# Antibody Fv design against a Bacillota LuxR family transcriptional regulator

Target sequence: MVQKADRAKLVQQYKEIPIEAGVYQIRNTVNGKIFLNSTFNLKSINGRVITLKLGTDNNRELQKDWNELGEQAFVFEVLEVLKKSDNPFVVPKDELKKMLDSWFDKLQPYGERGYHTLK

Starting Fv, with heavy chain (HC) and light chain (LC) each numbered sequentially: VH: QVQLVQSGAEVKKPGASVKLSCKASGYTFTTYGMNWVRQAPGQGLEWIGRIVLLIGTTSYAQKFQGRATLTADESTSTAYMELSSLRSEDTAVYFCARMLVLGGDTTMSYWGQGTLVTVSS VL: DIQMTQSPSSLSASVGDRVTITCRASQSIYNYLNWYQQKPGKAPKLLIYAASSLQSGVPSRFSGSGSGTDFTLTISSLQPEDFATYYCQQTLTPSGTFGQGTKVEIK

In silico complex, binder last:
Amino acid sequence: MVQKADRAKLVQQYKEIPIEAGVYQIRNTVNGKIFLNSTFNLKSINGRVITLKLGTDNNRELQKDWNELGEQAFVFEVLEVLKKSDNPFVVPKDELKKMLDSWFDKLQPYGERGYHTLK
Amino acid sequence: QVQLVQSGAEVKKPGASVKLSCKASGYTFTTYGMNWVRQAPGQGLEWIGRIVLLIGTTSYAQKFQGRATLTADESTSTAYMELSSLRSEDTAVYFCARMLVLGGDTTMSYWGQGTLVTVSS
Amino acid sequence: DIQMTQSPSSLSASVGDRVTITCRASQSIYNYLNWYQQKPGKAPKLLIYAASSLQSGVPSRFSGSGSGTDFTLTISSLQPEDFATYYCQQTLTPSGTFGQGTKVEIK
């Protein structure tokens, strides 16, 4: 049936979206503060949006600003996608950590710049 | 390697709508945002909006809110911009531009070739 | 929306001159400011991001400075290929407002 085939095609198209690891930021468009994070699946950014909506995010300062300013004040932006490697000695976990650390060095998302605390 | 190829020129009458396309290649289409920017003849650049499929968000300049509609088809890696209730002031070259975040700052580093839309009676 | 005002609207300069273009935001945009170059019939090209960071492949004679509301693009020694129109853009908010542009012409 045409309707059944159309639904199957739509489900297949969604499933074909590639899973990519990478680094992203959450940026407050009112004060310019940023939150950096990495993930093995960039689709999981939507899960982070859900935790902020529910008020259950682990970053207290980010959650406070989210509650005060609302969802529309924030943007989620991919900074870098982790390139896949054919080299079996490349460990994706280590490469993603290096990528995130490099972005922390570049952006310094502390104090007025962001939601992270210097250690 | 990143390439953005836009649809051909359009001629429209006032009151009509136009839907432009921008086919992307060389990157994971759903992961990066797609911006639309226009430029009227002899004028400056004007941002229209942005779509980010991964997050499911669209953002529009206030001037275009309610008239512009950004969509995309992930299966064909094609972004679309529709502009309704066209006026002569909408005559412009319309660009798509892929978002790239550099230094925490949103940039448009990869641009399509532009599509001329002419609105005349 | 955040208003971006460039000055001057146009200027004439000779090869070798130092050229300065300014951009003012109607409110603080911190360092969320880009500079683009556009030649006739072409799409814009990113020069500077985050107010002062030079994009890859852009000659070092281009530099950006400023933060908050006042920003400057400088070309230290103008070259024949630098005759173009230059735009600033605020990127603090999604609306991504452009300045009206500055046309740099050969004297």

All structures and outcomes here were computed, and none was measured in an experiment.

## 1. HC V101→T and LC Y32→L

Combining HC V101→T with LC Y32→L was predicted to weaken binding sharply relative to the starting design. HC V101, in CDR-H3, had packed against target strand residues E77 and L79. LC Y32, in CDR-L1, had rested on target R27 and G32 and hydrogen-bonded to the G32 backbone.

Threonine made a nonpolar contact more polar, while leucine removed both a ring and a hydroxyl. The candidate could not be placed reliably on the target, and either substitution could have been responsible. The starting design remained the running best.

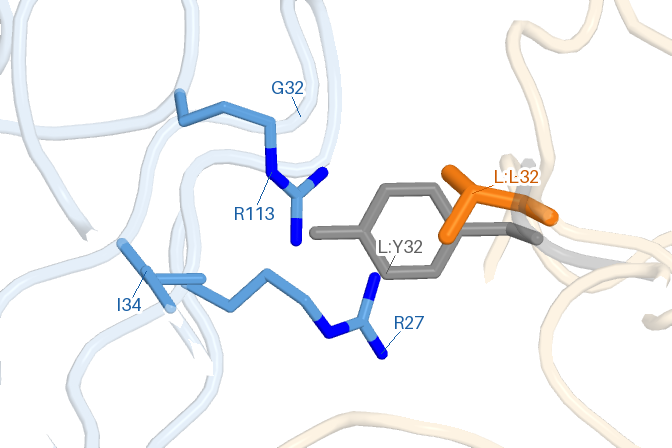
LC Y32→L is laid onto the earlier design's pose near target R27, G32, I34 and R113, with the old side chain gray, the new one orange and target residues blue. Throughout, dashed lines are the polar contacts of just the one model drawn; the text counts only contacts that most of the models share.

## 2. LC Y30→E

On its own, LC Y30→E underperformed the running best by a wide margin in silico. This CDR-L1 tyrosine had packed against N31 in a target loop, and with glutamate no dependable pose emerged. A flat ring can cover an amide side chain in a way that a flexible, charged carboxylate cannot, so the lost packing was a plausible cause. The substitution was dropped.

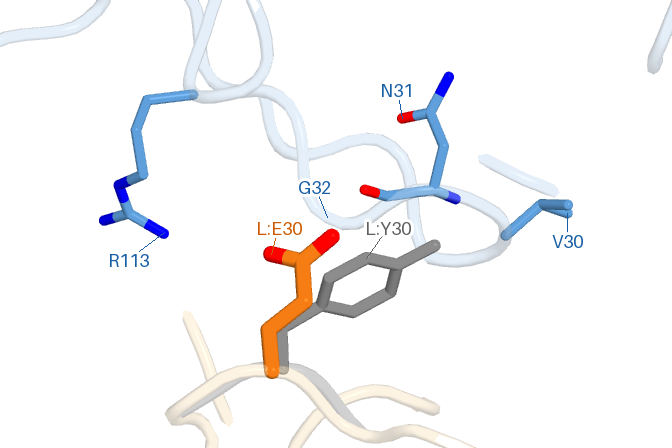
LC Y30→E is overlaid on the earlier design's pose beside target V30, N31, G32 and R113.

## 3. LC Y30→Q and LC T93→L

Pairing LC Y30→Q with LC T93→L was predicted to diminish binding greatly. Glutamine replaced the ring that lay on target N31, and leucine enlarged a CDR-L3 residue that had only grazed target T29. The resulting pose was too uncertain to show new contacts.

Since glutamine is neutral, the outcome suggested that negative charge was not the only problem at LC position 30, although LC T93→L clouded the comparison. Neither substitution was kept.

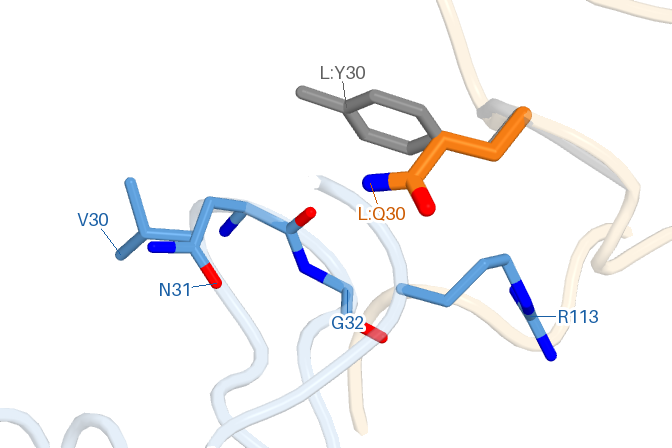
LC Y30→Q is superimposed on the earlier design's pose near target V30, N31, G32 and R113.

## 4. HC T106→G and LC Y30→K

The candidate carrying HC T106→G and LC Y30→K fell far short of the running best in silico. HC T106, in CDR-H3, had hydrogen-bonded to target R27 and E77. Glycine removed that side chain and may have loosened the loop, while lysine took the aromatic face away from target N31. No reliable pose was found, and the cost could not be divided between the substitutions. Both were discarded.

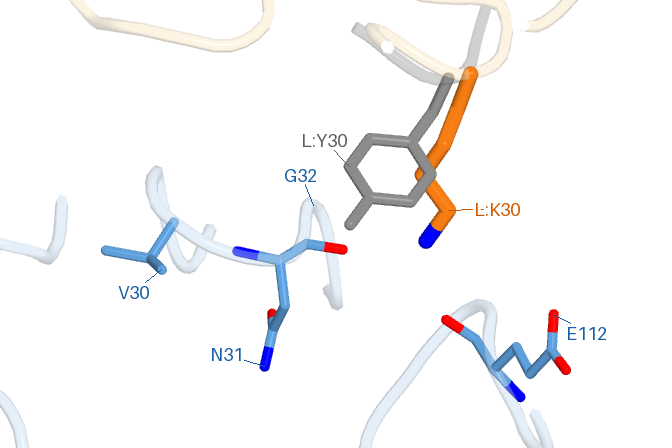
LC Y30→K is laid onto the earlier design's pose with target V30, N31, G32 and E112.

## 5. LC Y30→K and LC Y32→I

Predicted binding weakened severely when LC Y30→K was joined by LC Y32→I. The tyrosines had together covered target R27, N31 and G32, and without them the Fv had no convincing placement. Isoleucine is hydrophobic, but it offers neither a flat face for an arginine nor a hydrogen bond to the target backbone. Losing both rings probably left CDR-L1 a poor match for this surface. The running best was unchanged.

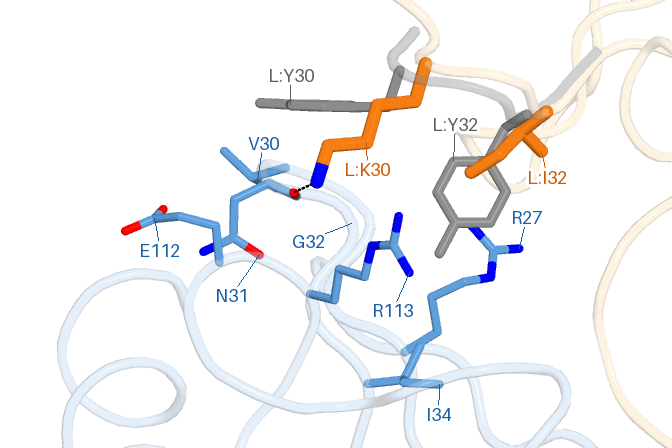
LC Y30→K and LC Y32→I are shown with target R27, V30, N31, G32, I34, E112 and R113.

## 6. LC Y32→K

LC Y32→K alone was predicted to weaken binding drastically. The tyrosine's packing on target R27 and G32 and its backbone hydrogen bond gave way to an uncertain pose. Lysine may have been repelled by target R27, but the uncharged replacements had also fared badly, albeit alongside other substitutions. Loss of the tyrosine's ring and hydroxyl was the explanation that fitted them all, and the tyrosine stayed.

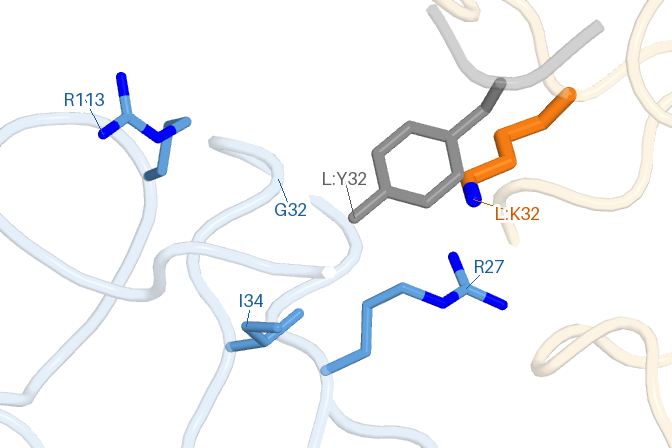
LC Y32→K is shown with target R27, G32, I34 and R113.

## 7. HC T106→L

HC T106→L underperformed the running best in silico, though less severely than the preceding candidates. Where threonine had hydrogen-bonded to target R27 and E77, leucine only brushed them. HC V101 also lost its packing on target E77. The bulkier side chain apparently gave up polar contacts without fitting closely enough to compensate, and it was not carried forward.

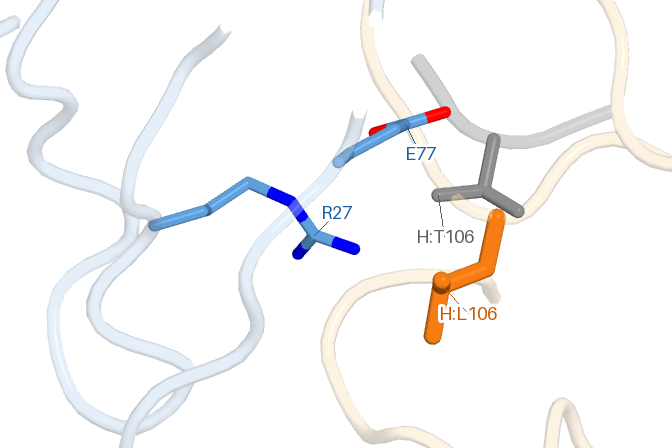
HC T106→L is shown beside target R27 and E77.

## 8. HC T31→L and HC M99→E

Together, HC T31→L and HC M99→E were predicted to strengthen binding. In CDR-H1, HC T31 had packed on target V78, whereas leucine lay against target L42, a natural hydrophobic partner. HC Y32 moved its packing from target V81 to V78. The contacts of HC T30 with target I17 and of HC L54 with target L42 were lost.

In CDR-H3, HC M99 had scarcely reached target E77, and glutamate now put a like charge close to it. That would ordinarily be unfavorable, so the contacts did not explain any benefit from it. The CDR-H1 repacking was a plausible source of the gain, but neither substitution was tested alone. Both entered the new running best.

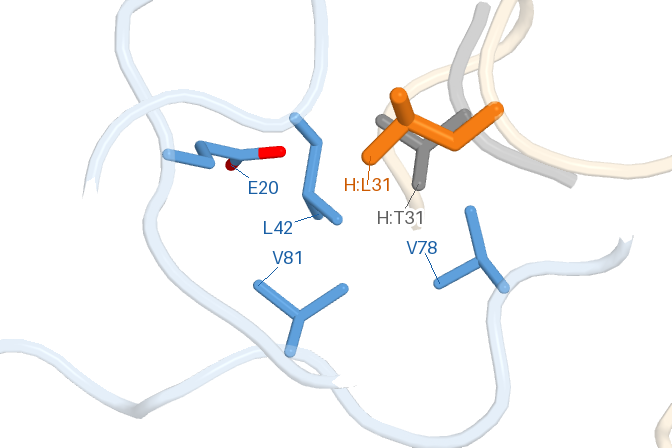
HC T31→L is shown among target E20, L42, V78 and V81.

## 9. HC I55→F and HC T106→L

A steep loss of binding was predicted for HC I55→F with HC T106→L. HC I55, in CDR-H2, had packed on target F76, and HC T106 had hydrogen-bonded to target R27 and E77. The candidate had no trustworthy pose.

Phenylalanine might have stacked on target F76, but it also needs more room than isoleucine. Because HC T106→L had already been unfavorable on the starting design, the ring's own effect remained unclear. Both substitutions were set aside.

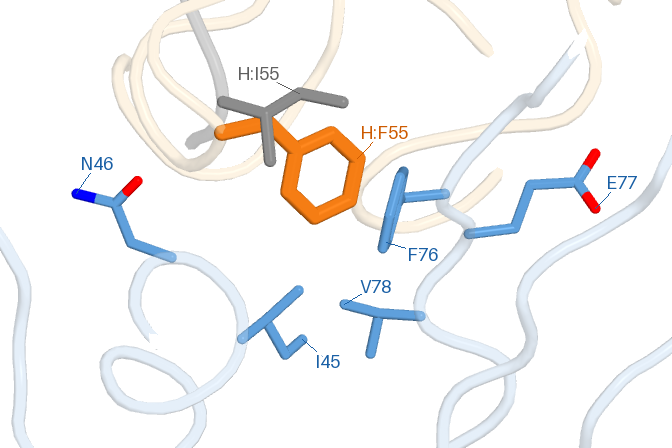
HC I55→F is shown with target I45, N46, F76, E77 and V78.

## 10. HC R50→L and LC Y32→H

With HC R50→L and LC Y32→H, the Fv heavily underperformed in silico. HC R50, in CDR-H2, had formed a salt bridge with target E77 in the starting design, but in the running best it only skirted target V75, F76 and E77. Leucine removed its positive charge from this acidic neighborhood.

Histidine kept an aromatic ring at LC position 32, yet was probably too short to reproduce tyrosine's hydrogen bond to target G32. With no reliable pose, neither explanation could be singled out, and the running best stood.

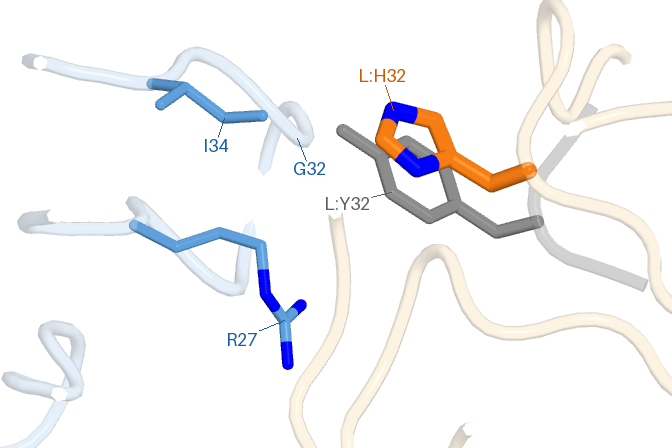
LC Y32→H is shown near target R27, G32 and I34.

## 11. HC T106→P

HC T106→P was predicted to boost binding. Proline gave up the hydrogen bonds to target R27 and E77 and packed against R27 instead. Elsewhere, HC I55 gained contact with target helix residue I45.

The threonine's hydrogen bonds were therefore dispensable in the prediction. A compact ring that restrains the backbone may have suited CDR-H3 better than bulky leucine or flexible glycine, though glycine was only tried in a pair. This candidate became the running best.

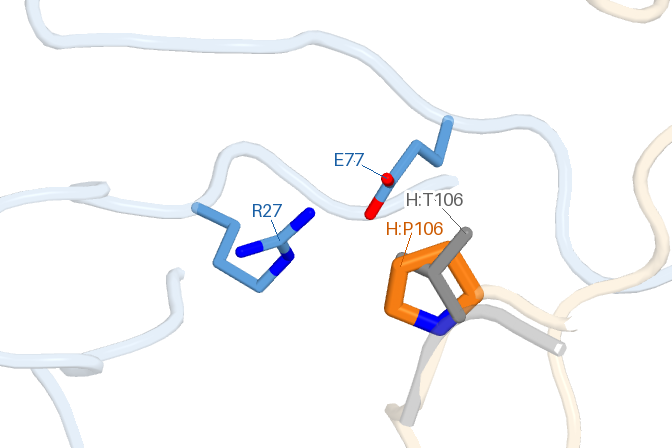
HC T106→P is shown beside target R27 and E77.

## 12. HC Y32→N and LC P94→L

The combination of HC Y32→N and LC P94→L was predicted to diminish binding. HC Y32 had packed on target V78, which the smaller, polar asparagine hardly reached. In CDR-L3, LC P94 had contacted target T29 and V75, and leucine retained only V75. Packing thus thinned on both chains, and either loss could have accounted for the decline. Neither substitution was retained.

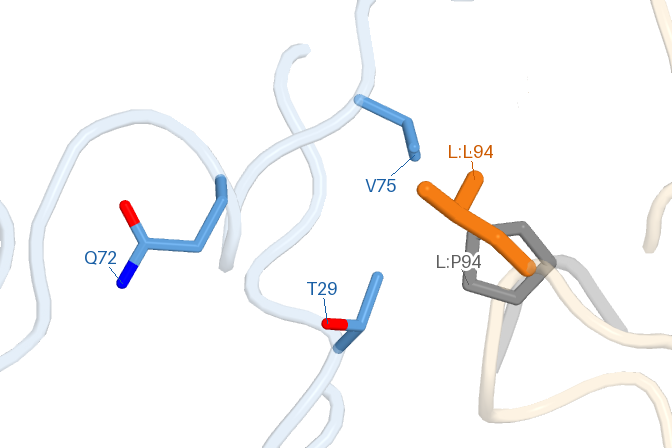
LC P94→L is shown with target T29, Q72 and V75.

## 13. HC L31→Q and HC G104→R

In silico, HC L31→Q with HC G104→R underperformed badly. Glutamine put a polar group where leucine had packed on target L42. HC G104 had hydrogen-bonded through its backbone to target Q25, a close approach that may leave little room for arginine, particularly with the positive target R27 nearby. The pose was too uncertain to confirm either idea, and the candidate was rejected.

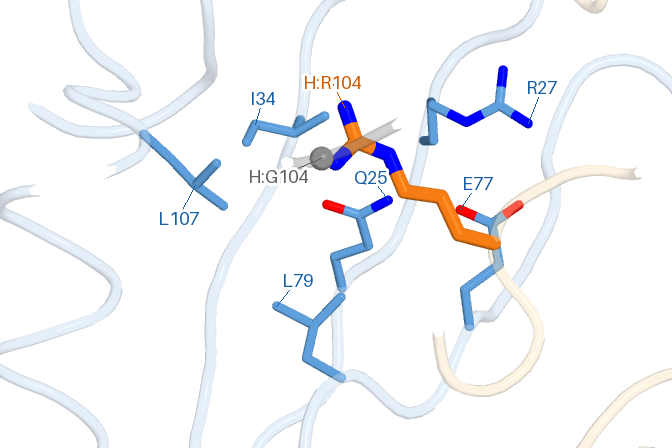
HC G104→R is overlaid on the earlier design's pose among target Q25, R27, I34, E77, L79 and L107.

## 14. HC T28→V

HC T28→V left predicted binding essentially unchanged. This CDR-H1 threonine had both packed on and hydrogen-bonded to target loop residue E20. Valine, which has a similar shape but no hydroxyl, kept only the packing. Meanwhile HC L31 gained contact with target E20, and HC P106 with target E77. Either the hydrogen bond contributed little or the added packing offset its loss. The running best kept its threonine.

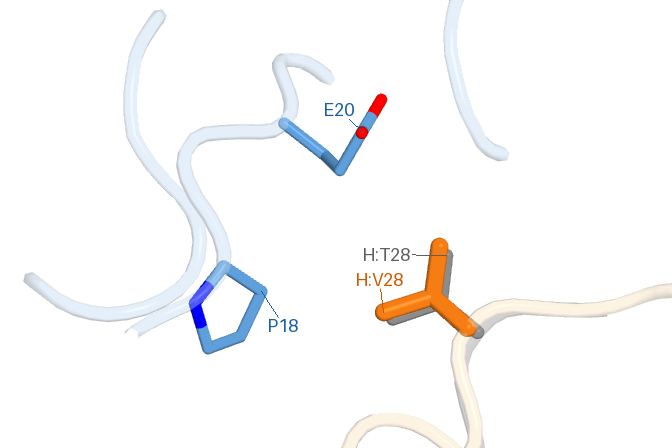
HC T28→V is shown next to target P18 and E20.

## 15. HC V52→S and HC D105→G

The candidate with HC V52→S and HC D105→G outperformed the running best in silico. HC position 52, in CDR-H2, had no persistent target contact before or after. HC D105, in CDR-H3, had none either, and glycine there only grazed target Q25.

The main changes occurred at neighboring residues. HC L54 gained packing on target I45, F76 and E77 while losing its backbone hydrogen bond to target N46. HC I55 lost contact with target I45, and HC P106 with target R27. The smaller residues may have let the loops settle differently, and removing aspartate may have eased repulsion from target E77. Their separate effects were unknown, and both were carried into the new running best.

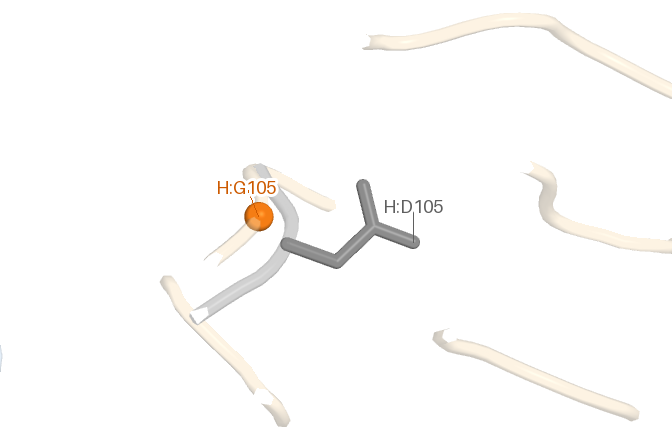
HC D105→G is shown with no target residue close enough to be drawn.

## 16. HC L31→Y and LC Y32→V

HC L31→Y together with LC Y32→V was predicted to weaken binding substantially. Tyrosine at HC position 31 kept the packing on target L42 and added target E20. Valine at LC position 32 barely reached target R27 and lost both the packing and the hydrogen bond at target G32.

The pose shifted, and packing was lost between HC T28 and target E20 and between HC Y32 and target V78. The outcome matched the other replacements of LC Y32, although the larger HC side chain may also have displaced CDR-H1. Neither substitution was kept.

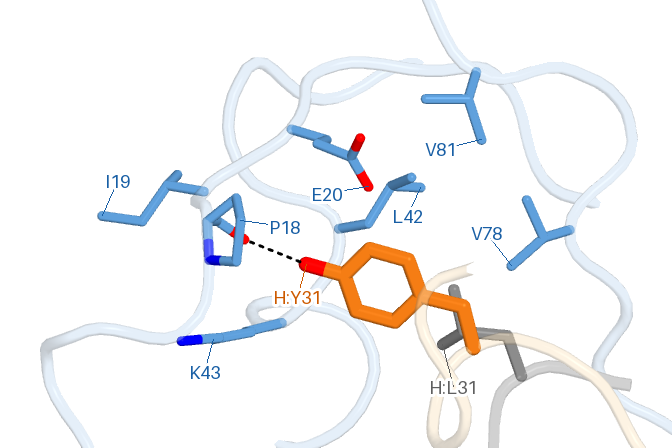
HC L31→Y is shown with target P18, I19, E20, L42, K43, V78 and V81.

## The final design and what the predictions favored

Candidate 15 was the best overall, carrying HC T31→L, V52→S, M99→E, D105→G and T106→P with an unchanged LC. It had a confidently modelled interface and was predicted to bind far more strongly than the starting design.

Final sequence: VH: QVQLVQSGAEVKKPGASVKLSCKASGYTFTLYGMNWVRQAPGQGLEWIGRISLLIGTTSYAQKFQGRATLTADESTSTAYMELSSLRSEDTAVYFCARELVLGGGPTMSYWGQGTLVTVSS VL: DIQMTQSPSSLSASVGDRVTITCRASQSIYNYLNWYQQKPGKAPKLLIYAASSLQSGVPSRFSGSGSGTDFTLTISSLQPEDFATYYCQQTLTPSGTFGQGTKVEIK

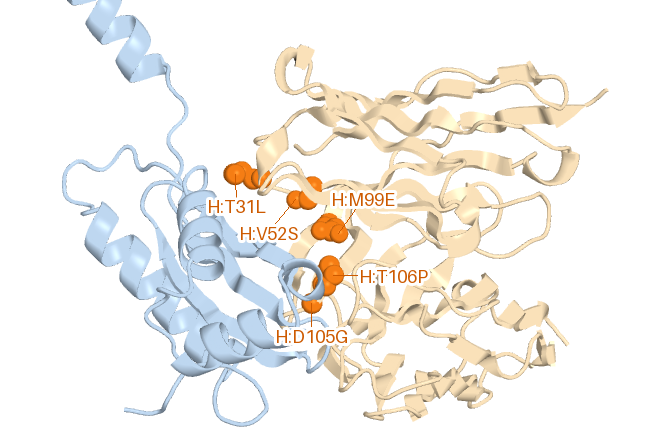
The whole final complex is shown with the target in pale blue, the binder in pale orange and the side chains that differ from the start as orange spheres.

On the LC, the predictions favored tyrosine at positions 30 and 32, covering target R27, N31 and G32. Every candidate that replaced either did much worse, though only LC Y30→E and LC Y32→K were tested alone. The backbones of LC T91 and L92 hydrogen-bonded to target R27, while LC L92 and P94 packed on target T29.

On the HC, the favored design met the target with nonpolar surfaces. HC L31 lay on target L42, HC Y32 on target V78, and HC V101 on target E77 and L79. HC L54 and I55 together covered target I45, V49 and the strand from F76 to V78. At target E20, HC position 28 accepted threonine or valine. The predictions also favored a compact CDR-H3, with HC G104 hydrogen-bonding to target Q25, glycine at HC 105 and proline at HC 106. HC E99 was carried along without evidence that its charge helped.

The clearest things to avoid were losing either CDR-L1 tyrosine and placing leucine at HC 106. On the weaker evidence of paired substitutions, the predictions also disfavored polar replacements for HC L31, Y32 or V101, and added bulk at HC I55 or G104.